Changing a nanobody against a Bacteroidota EF-Tu domain protein

The starting design is a nanobody with this sequence: QVQLQESGGGLVQPGSSLRLSCAASGFTFGIHDMHWVRQAPGKGPEWVSSIESGGGYTNYATSVKGRFSISRDNPSKTLYLQMNSLRPEDSAVYYCAAQAPAFSGPFGGGIAYRGQGTQVTVSS

Its target is a translation elongation factor EFTu/EF1A C-terminal domain-containing protein from Bacteroidota: METKQADFIATLTYRTKEQGGRKTAAVSGYRPQVKFDFDEMQTSGQQTFIDRKLVFPGDTVDAEIKIIAVEYFENKLTEGMEFKFMEGPTTIGTGKIKHILNERLKKASR

Computed backbone of the complex, before any changes:
Amino acid sequence: METKQADFIATLTYRTKEQGGRKTAAVSGYRPQVKFDFDEMQTSGQQTFIDRKLVFPGDTVDAEIKIIAVEYFENKLTEGMEFKFMEGPTTIGTGKIKHILNERLKKASR
Amino acid sequence: QVQLQESGGGLVQPGSSLRLSCAASGFTFGIHDMHWVRQAPGKGPEWVSSIESGGGYTNYATSVKGRFSISRDNPSKTLYLQMNSLRPEDSAVYYCAAQAPAFSGPFGGGIAYRGQGTQVTVSS
């Protein structure tokens, strides 16, 4: 039943079309790769938007994020941490972790 | 040929009602979640409402909850938006949009089709 709870909440900033982002709106369930600065490894990260179903290029939105490869990121995430989300080599936007919900991911304070 | 054709817009006074329709053709309408999006002059697009492919679940932007009602009729391939208690800030071009099925790309659902829009103008 791990699929019913998000791993963290993030504020996402979508690039505009002119900045090289998506050409059309993203819908909740969109799962680009997530890339953190501390690792070159990417994982699929499903976005479920809060208070809306569609996000347009250039928008900022809060979203629940569910990543696939949790075990590779155990004990590595902090609130306020930034990441990119990607379609292949193309950066679609950036995110900033607001709340970590999956405690397995939370970096220990000490 | 895929088509989404909106209709039912017009110029009305505040407090009026309008019913928008979106006629779909050229694709399997009943398997797509559908959305209404609006765009006022000089502003970015704004999500208004969504309805699940089977019609069982609806969702609304906070700005329109209690005033707007989305519905669909799958046999006639038509999406509707009932707009009550219209306000000047509802003035916009209204578009219907069909969500891509989950398997349309490696990264999941997005918008597959969008109509040309219908103008709604609410003014005294």
């Amino acid at each position: 039943m791990e699929t019913k709870q998000a791993d963290f909440i993030a504020t996402l900033t979508y690039r505009t079309k002119e900045q090289g982002g998506r050409k059309t709106a993203a819908v909740s369930g969109y799962r680009p790769q997530v890339k953190f600065d501390f690792d070159e490894m990417q994982t699929s990260g499903q976005q479920t938007f809060i208070d809306r179903k569609l996000v347009f290029p250039g928008d900022t939105v809060d979203a629940e994020i569910k990543i696939i490869a949790v075990e590779y990121f155990e004990n590595k995430l902090t609130e306020g941490m930034e990441f990119k989300f990607m379609e292949g080599p193309t950066t679609i936007g950036t995110g900033k972790i607001k709340h970590i919900l999956n405690e397995r991911l939370k970096k220990a304070s000490r | 040929q895929v088509q989404l054709q909106e209709s039912g817009g017009g110029l009305v006074q505040p407090g009026s009602s309008l019913r928008l329709s979106c006629a779909a053709s050229g694709f399997t309408f009943g398997i797509h979640d559908m959305h209404w999006v609006r765009q006022a002059p000089g502003k970015g697009p704004e999500w208004v409402s969504s309805i699940e492919s089977g019609g069982g679940y609806t969702n609304y932007a906070t700005s329109v909850k209690g005033r707007f009602s989305i519905s669909r009729d799958n046999p006639s391939k038509t999406l509707y938006l009932q707009m009550n208690s219209l306000r000047p800030e509802d003035s916009a071009v209204y578009y219907c949009a069909a969500q891509a099925p989950a398997f349309s790309g490696p990264f999941g659902g997005g918008i597959a089709y969008r109509g040309q829009g219908t103008q709604v103008t609410v003014s005294s």

Every structure here is computed, and every verdict on binding comes from rating a modelled interface, not from measurement. Numbering is sequential along each chain and follows no antibody scheme.

The binder's framework residues V37 and P45 rest on target F56, while its W47 lies against target R52, K53 and L54. Nearby, H35 in CDR1 meets target L54, and S50 in CDR2 meets target K53. In CDR3, Q99 and I111 contact target V27, with I111 also reaching L54. Binder F107 sits against target Y30 and E87 and forms a backbone hydrogen bond with R31.

What does G109P in CDR3 do?

Prediction: Binding is expected to be far stronger. Glycine only grazes target V27 and Y30, whereas proline settles against V27 and G29. Its ring probably adds nonpolar contact while stiffening a glycine-rich loop. This becomes the working design.

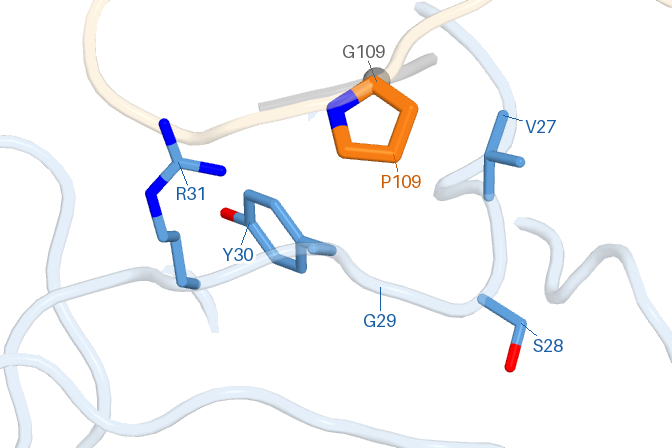
G109P near target V27, G29 and Y30, with the old side chain gray, the new one orange and target residues blue. Only one of the repeated predictions is pictured each time, with dashes for its possible hydrogen bonds; the text follows the consensus of the predictions, so the two can differ.

How does S50Y+F107E+P109K compare?

Prediction: It ranks far worse and is dropped. No reliable pose emerges. Charged side chains replace the rings lying on target Y30 and V27, and glutamate might repel target E87, but no single change can be blamed.

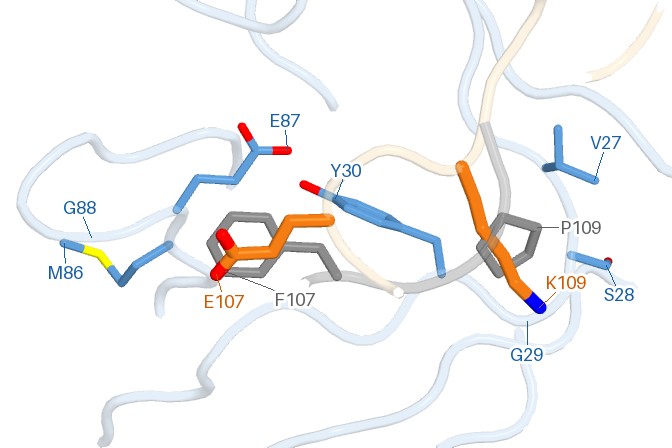
F107E+P109K near target V27, Y30 and E87.

What follows from F107K+G110Y+I111Y, all in CDR3?

Prediction: The design scores far below the working design, and its placement is uncertain. Losing the aromatic contact with target Y30 may matter, as may crowding two tyrosines beside target V27.

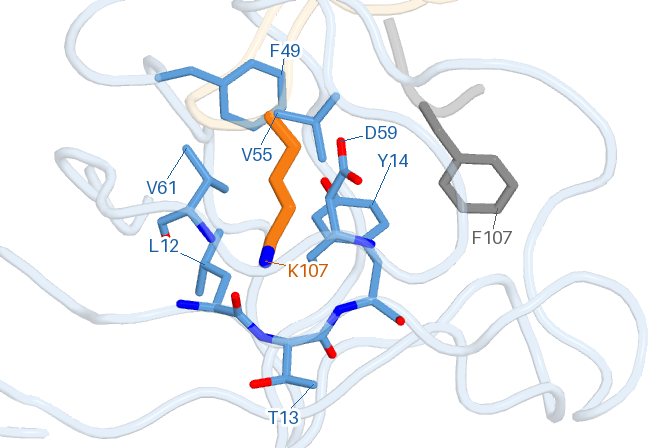
F107K, overlaid on the earlier pose, with target Y14, F49 and V55.

Does the single CDR3 change A100H matter?

Prediction: It is expected to hurt greatly. Alanine has no steady target contact and the variant has no dependable pose, so contacts do not explain this. A larger side chain might disturb the loop's shape.

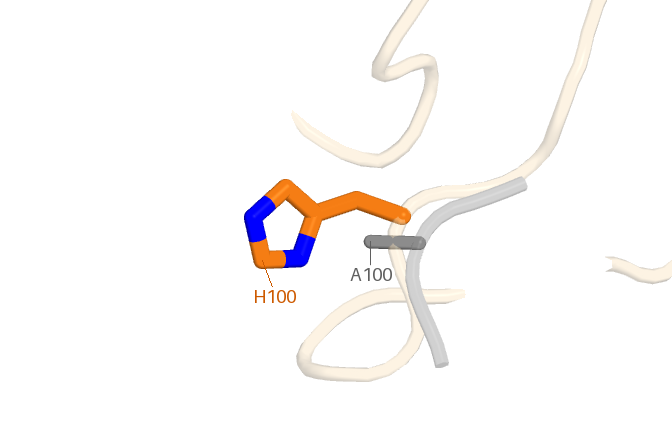
A100H, overlaid on the earlier pose, with no target residue close enough to draw.

What about G30H+F107G+P109G, spanning CDR1 and CDR3?

Prediction: Predicted binding is far weaker. Binder position 30 has no steady contact either way. G107 merely brushes target Y30, losing E87 and the bond to R31, while binder positions 109 and 111 both let go of target V27. Removing both rings probably loosens CDR3.

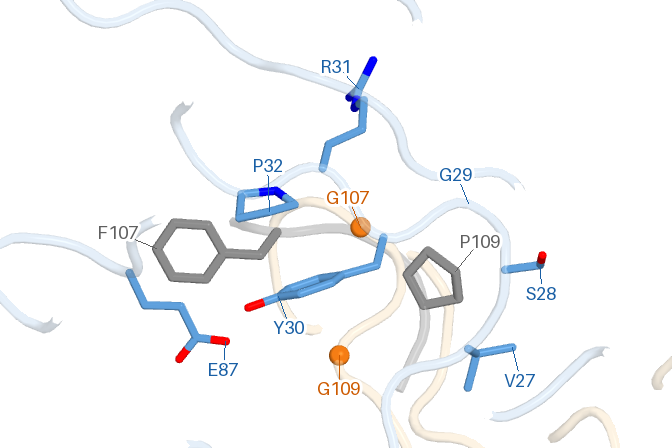
F107G+P109G near target V27, Y30, R31 and E87.

How does Q99H+P109V+I111L fare?

Prediction: It ranks far worse. All three original residues lie against target V27, and the variant cannot be placed with confidence. Valine and leucine keep the nonpolar character, so shape may matter here, although the histidine could equally be responsible.

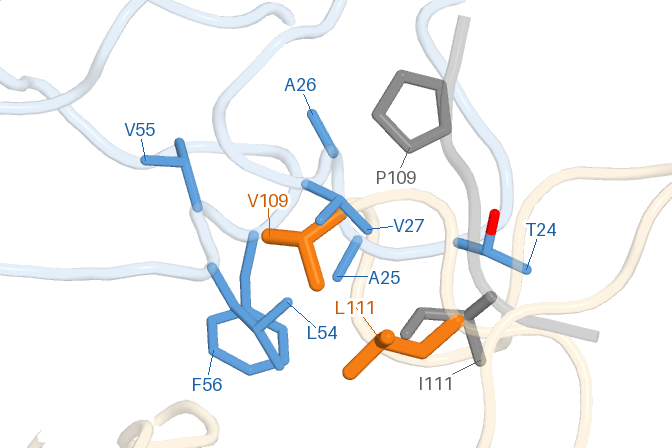
P109V+I111L, overlaid on the earlier pose, near target A25, V27 and L54.

What is the effect of S50G+N59I+F107W, in CDR2 and CDR3?

Prediction: Predicted affinity decreases. Glycine gives up a light touch on target K53, against which isoleucine now rests. Tryptophan keeps the phenylalanine's contacts and adds target G88, and binder I111 regains target L54. These added contacts leave the decline unexplained.

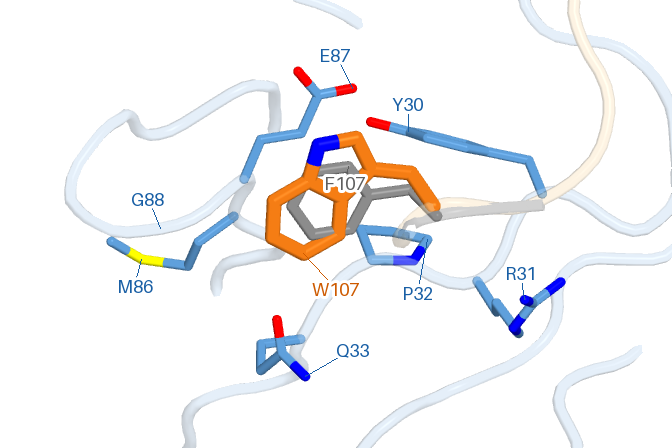
F107W near target Y30, R31, E87 and G88.

And N59E alone?

Prediction: The design ranks about the same. Asparagine skims target K53, while glutamate forms a salt bridge with it. The cost of taking water away from both charges may cancel their attraction. The working design still carries only G109P.

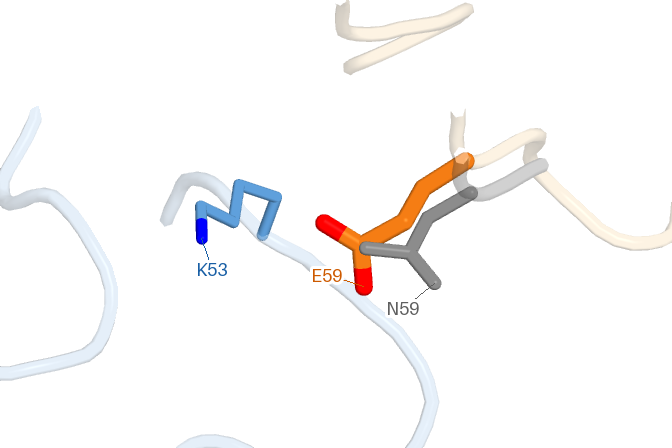
N59E beside target K53.

Where does S50R+N59G+G108R land?

Prediction: It scores far below the working design, with no trustworthy pose. Binder positions 50 and 59 originally brush target K53, and 108 brushes target R31. Each arginine would therefore sit near a positive charge, making repulsion or crowding plausible.

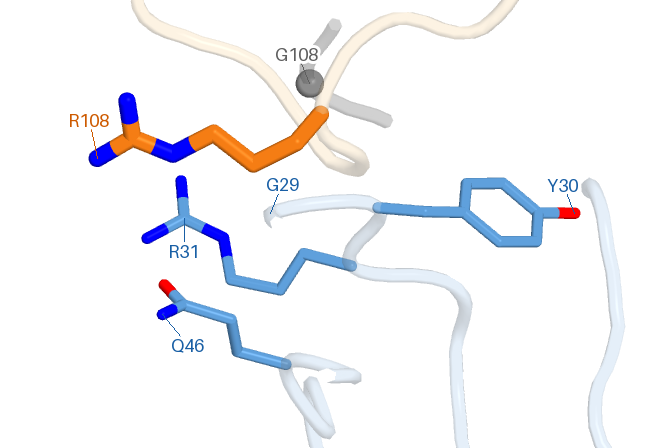
G108R near target Y30, R31 and Q46.

What happens with S50Q+P109M+G110W?

Prediction: Predicted binding is far weaker. Glutamine, like serine, hardly reaches target K53. Methionine spreads over target V27 through Y30, tryptophan meets target R22, and CDR3 gains backbone hydrogen bonds. However, binder H35 loses target L54 and binder W47 loses target R52, suggesting that the bulkier loop fits at the expense of the neighboring patch.

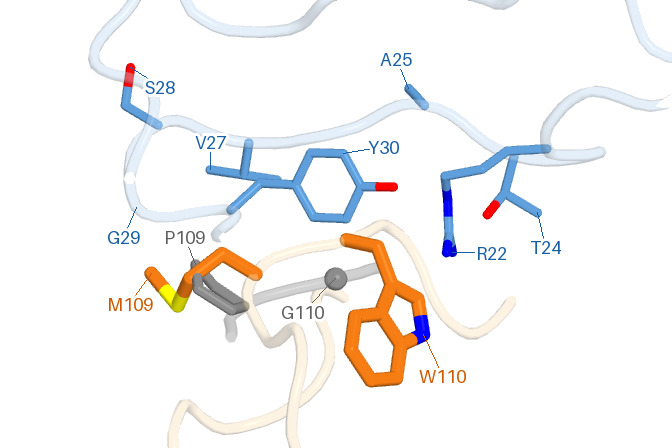
P109M+G110W near target R22, V27 and Y30.

How does Q99E+F107Y+G110V compare?

Prediction: It ranks better and becomes the working design. Glutamate stays on target V27. Tyrosine keeps the phenylalanine's contacts and adds a hydrogen bond to the backbone of target G88, presumably through its hydroxyl. Where glycine grazes target V27, valine leans on R22 and Y30. Binder P109 and I111 gain backbone hydrogen bonds to target V27 and T24, respectively. The loop appears better seated, though the credit cannot be divided.

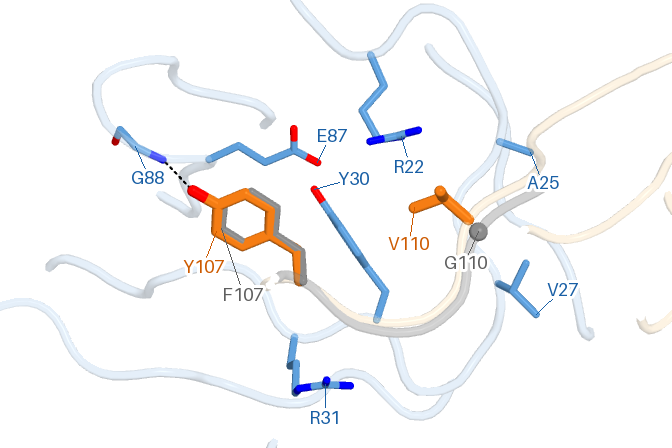
F107Y+G110V near target R22, Y30, E87 and G88.

What does I31K+G105N+A112K, in CDR1 and CDR3, do?

Prediction: Predicted affinity increases, and all three changes join the working design. Positions 31 and 112 have no steady target contact before or after, and asparagine adds only a faint touch on target R31. The contacts offer no clear explanation.

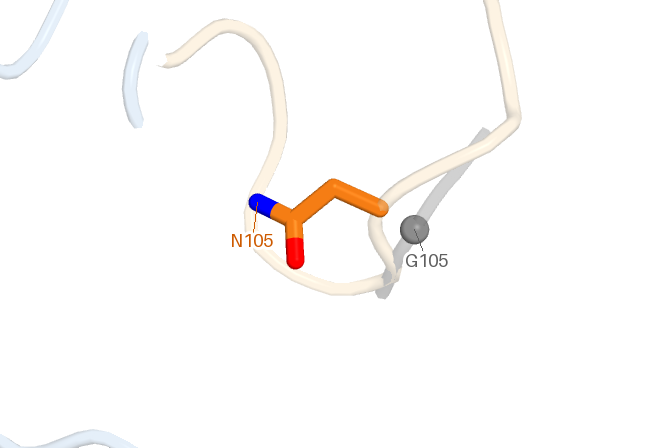
G105N, with no target residue close enough to draw.

What comes of Y107W+G108E+I111R?

Prediction: The design ranks far worse, and no convincing pose is found. Tryptophan lacks the hydroxyl that likely bonds to target G88, and arginine puts a charge where isoleucine nestles among target T24, A25, V27 and L54. Any attraction between E108 and target R31 seems insufficient to compensate.

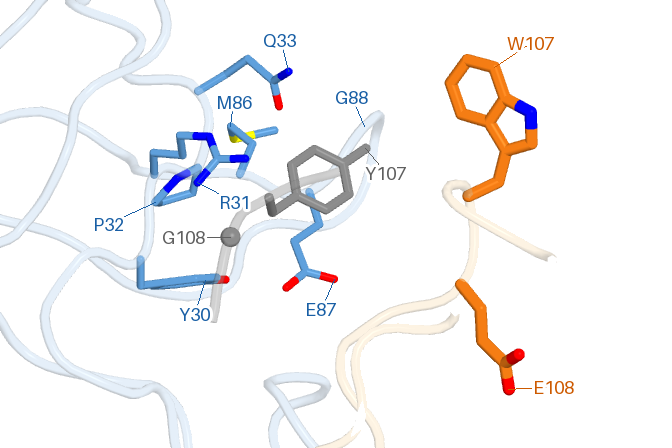
Y107W+G108E, overlaid on the earlier pose, near target Y30, R31 and G88.

What does the charge reversal E99K do?

Prediction: It is expected to hurt, so glutamate stays. Both side chains lie against target V27, so contacts do not distinguish them. A positive charge may be less welcome near a target face rich in lysine and arginine.

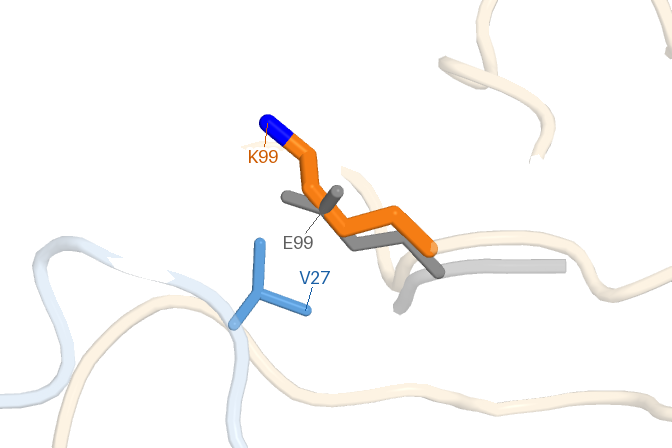
E99K beside target V27.

How does E99L+P106A+V110T fare?

Prediction: It scores far below the working design and has no settled pose. It removes a charge beside target V27 and a proline grazing target R31, and puts a hydroxyl where valine meets target R22 and Y30. Lost rigidity or altered polarity could be responsible.

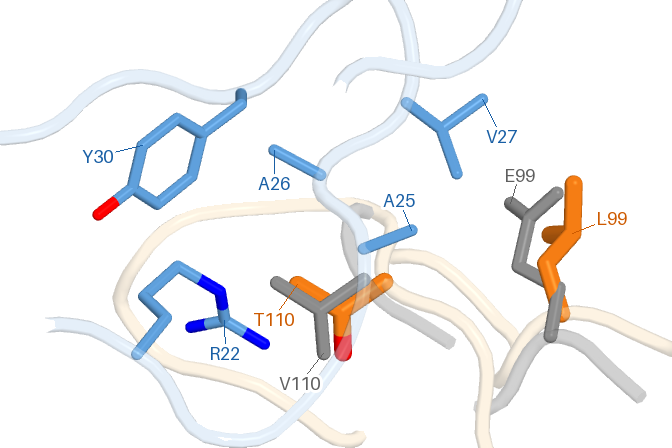
E99L+V110T near target R22, V27 and Y30.

What is the effect of Y107F+P109G+V110G?

Prediction: Predicted binding is weaker, and the working design stands. Phenylalanine loses the hydrogen bond to target G88. G109 keeps its backbone bond to target V27 but loses the proline's packing, and G110 makes only glancing contacts. These side chains together seem to supply something the backbone cannot.

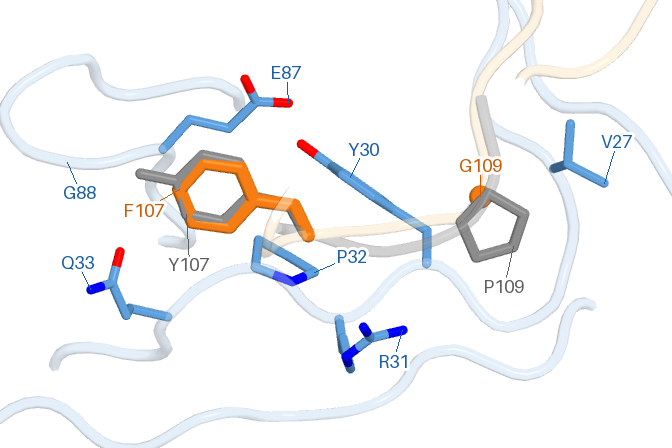
Y107F+P109G near target V27, Y30 and G88.

The best design overall carries I31K+Q99E+G105N+F107Y+G109P+G110V+A112K. It ranks far better than the start, and its interface is predicted with confidence. Its sequence is: QVQLQESGGGLVQPGSSLRLSCAASGFTFGKHDMHWVRQAPGKGPEWVSSIESGGGYTNYATSVKGRFSISRDNPSKTLYLQMNSLRPEDSAVYYCAAEAPAFSNPYGPVIKYRGQGTQVTVSS

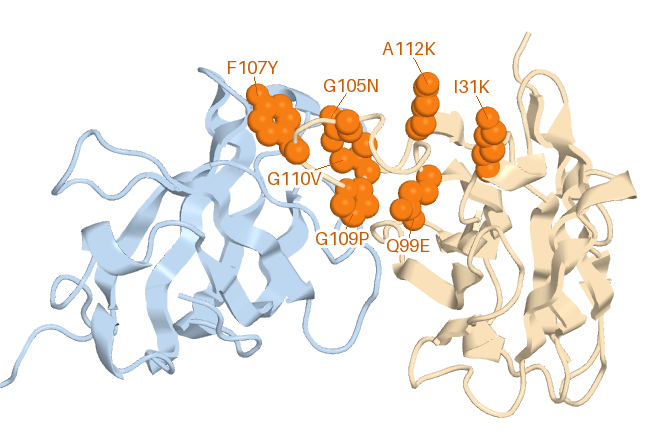
The whole final complex, with the target pale blue, the binder pale orange and side chains that differ from the start as orange spheres.

Against this target, the predictions favor a binder that holds two neighboring patches at once. Binder H35, V37, P45 and W47 cover target R52, K53, L54 and F56 with largely aromatic and nonpolar side chains, though no design tests alternatives there. CDR3 covers the loop around target V27 and Y30. Proline at binder position 109 has the clearest individual support. With it, the predictions favor tyrosine at 107 reaching target G88, compact valine at 110, isoleucine at 111, glutamate over lysine at 99, and alanine over histidine at 100.

They disfavor combinations that put charges at binder positions 107, 109 or 111, large aromatics at 110, arginines beside target K53 and R31, or glycines in place of the loop's packing side chains. An extra contact or salt bridge does not by itself mean stronger predicted binding, especially when contacts on the other patch are lost.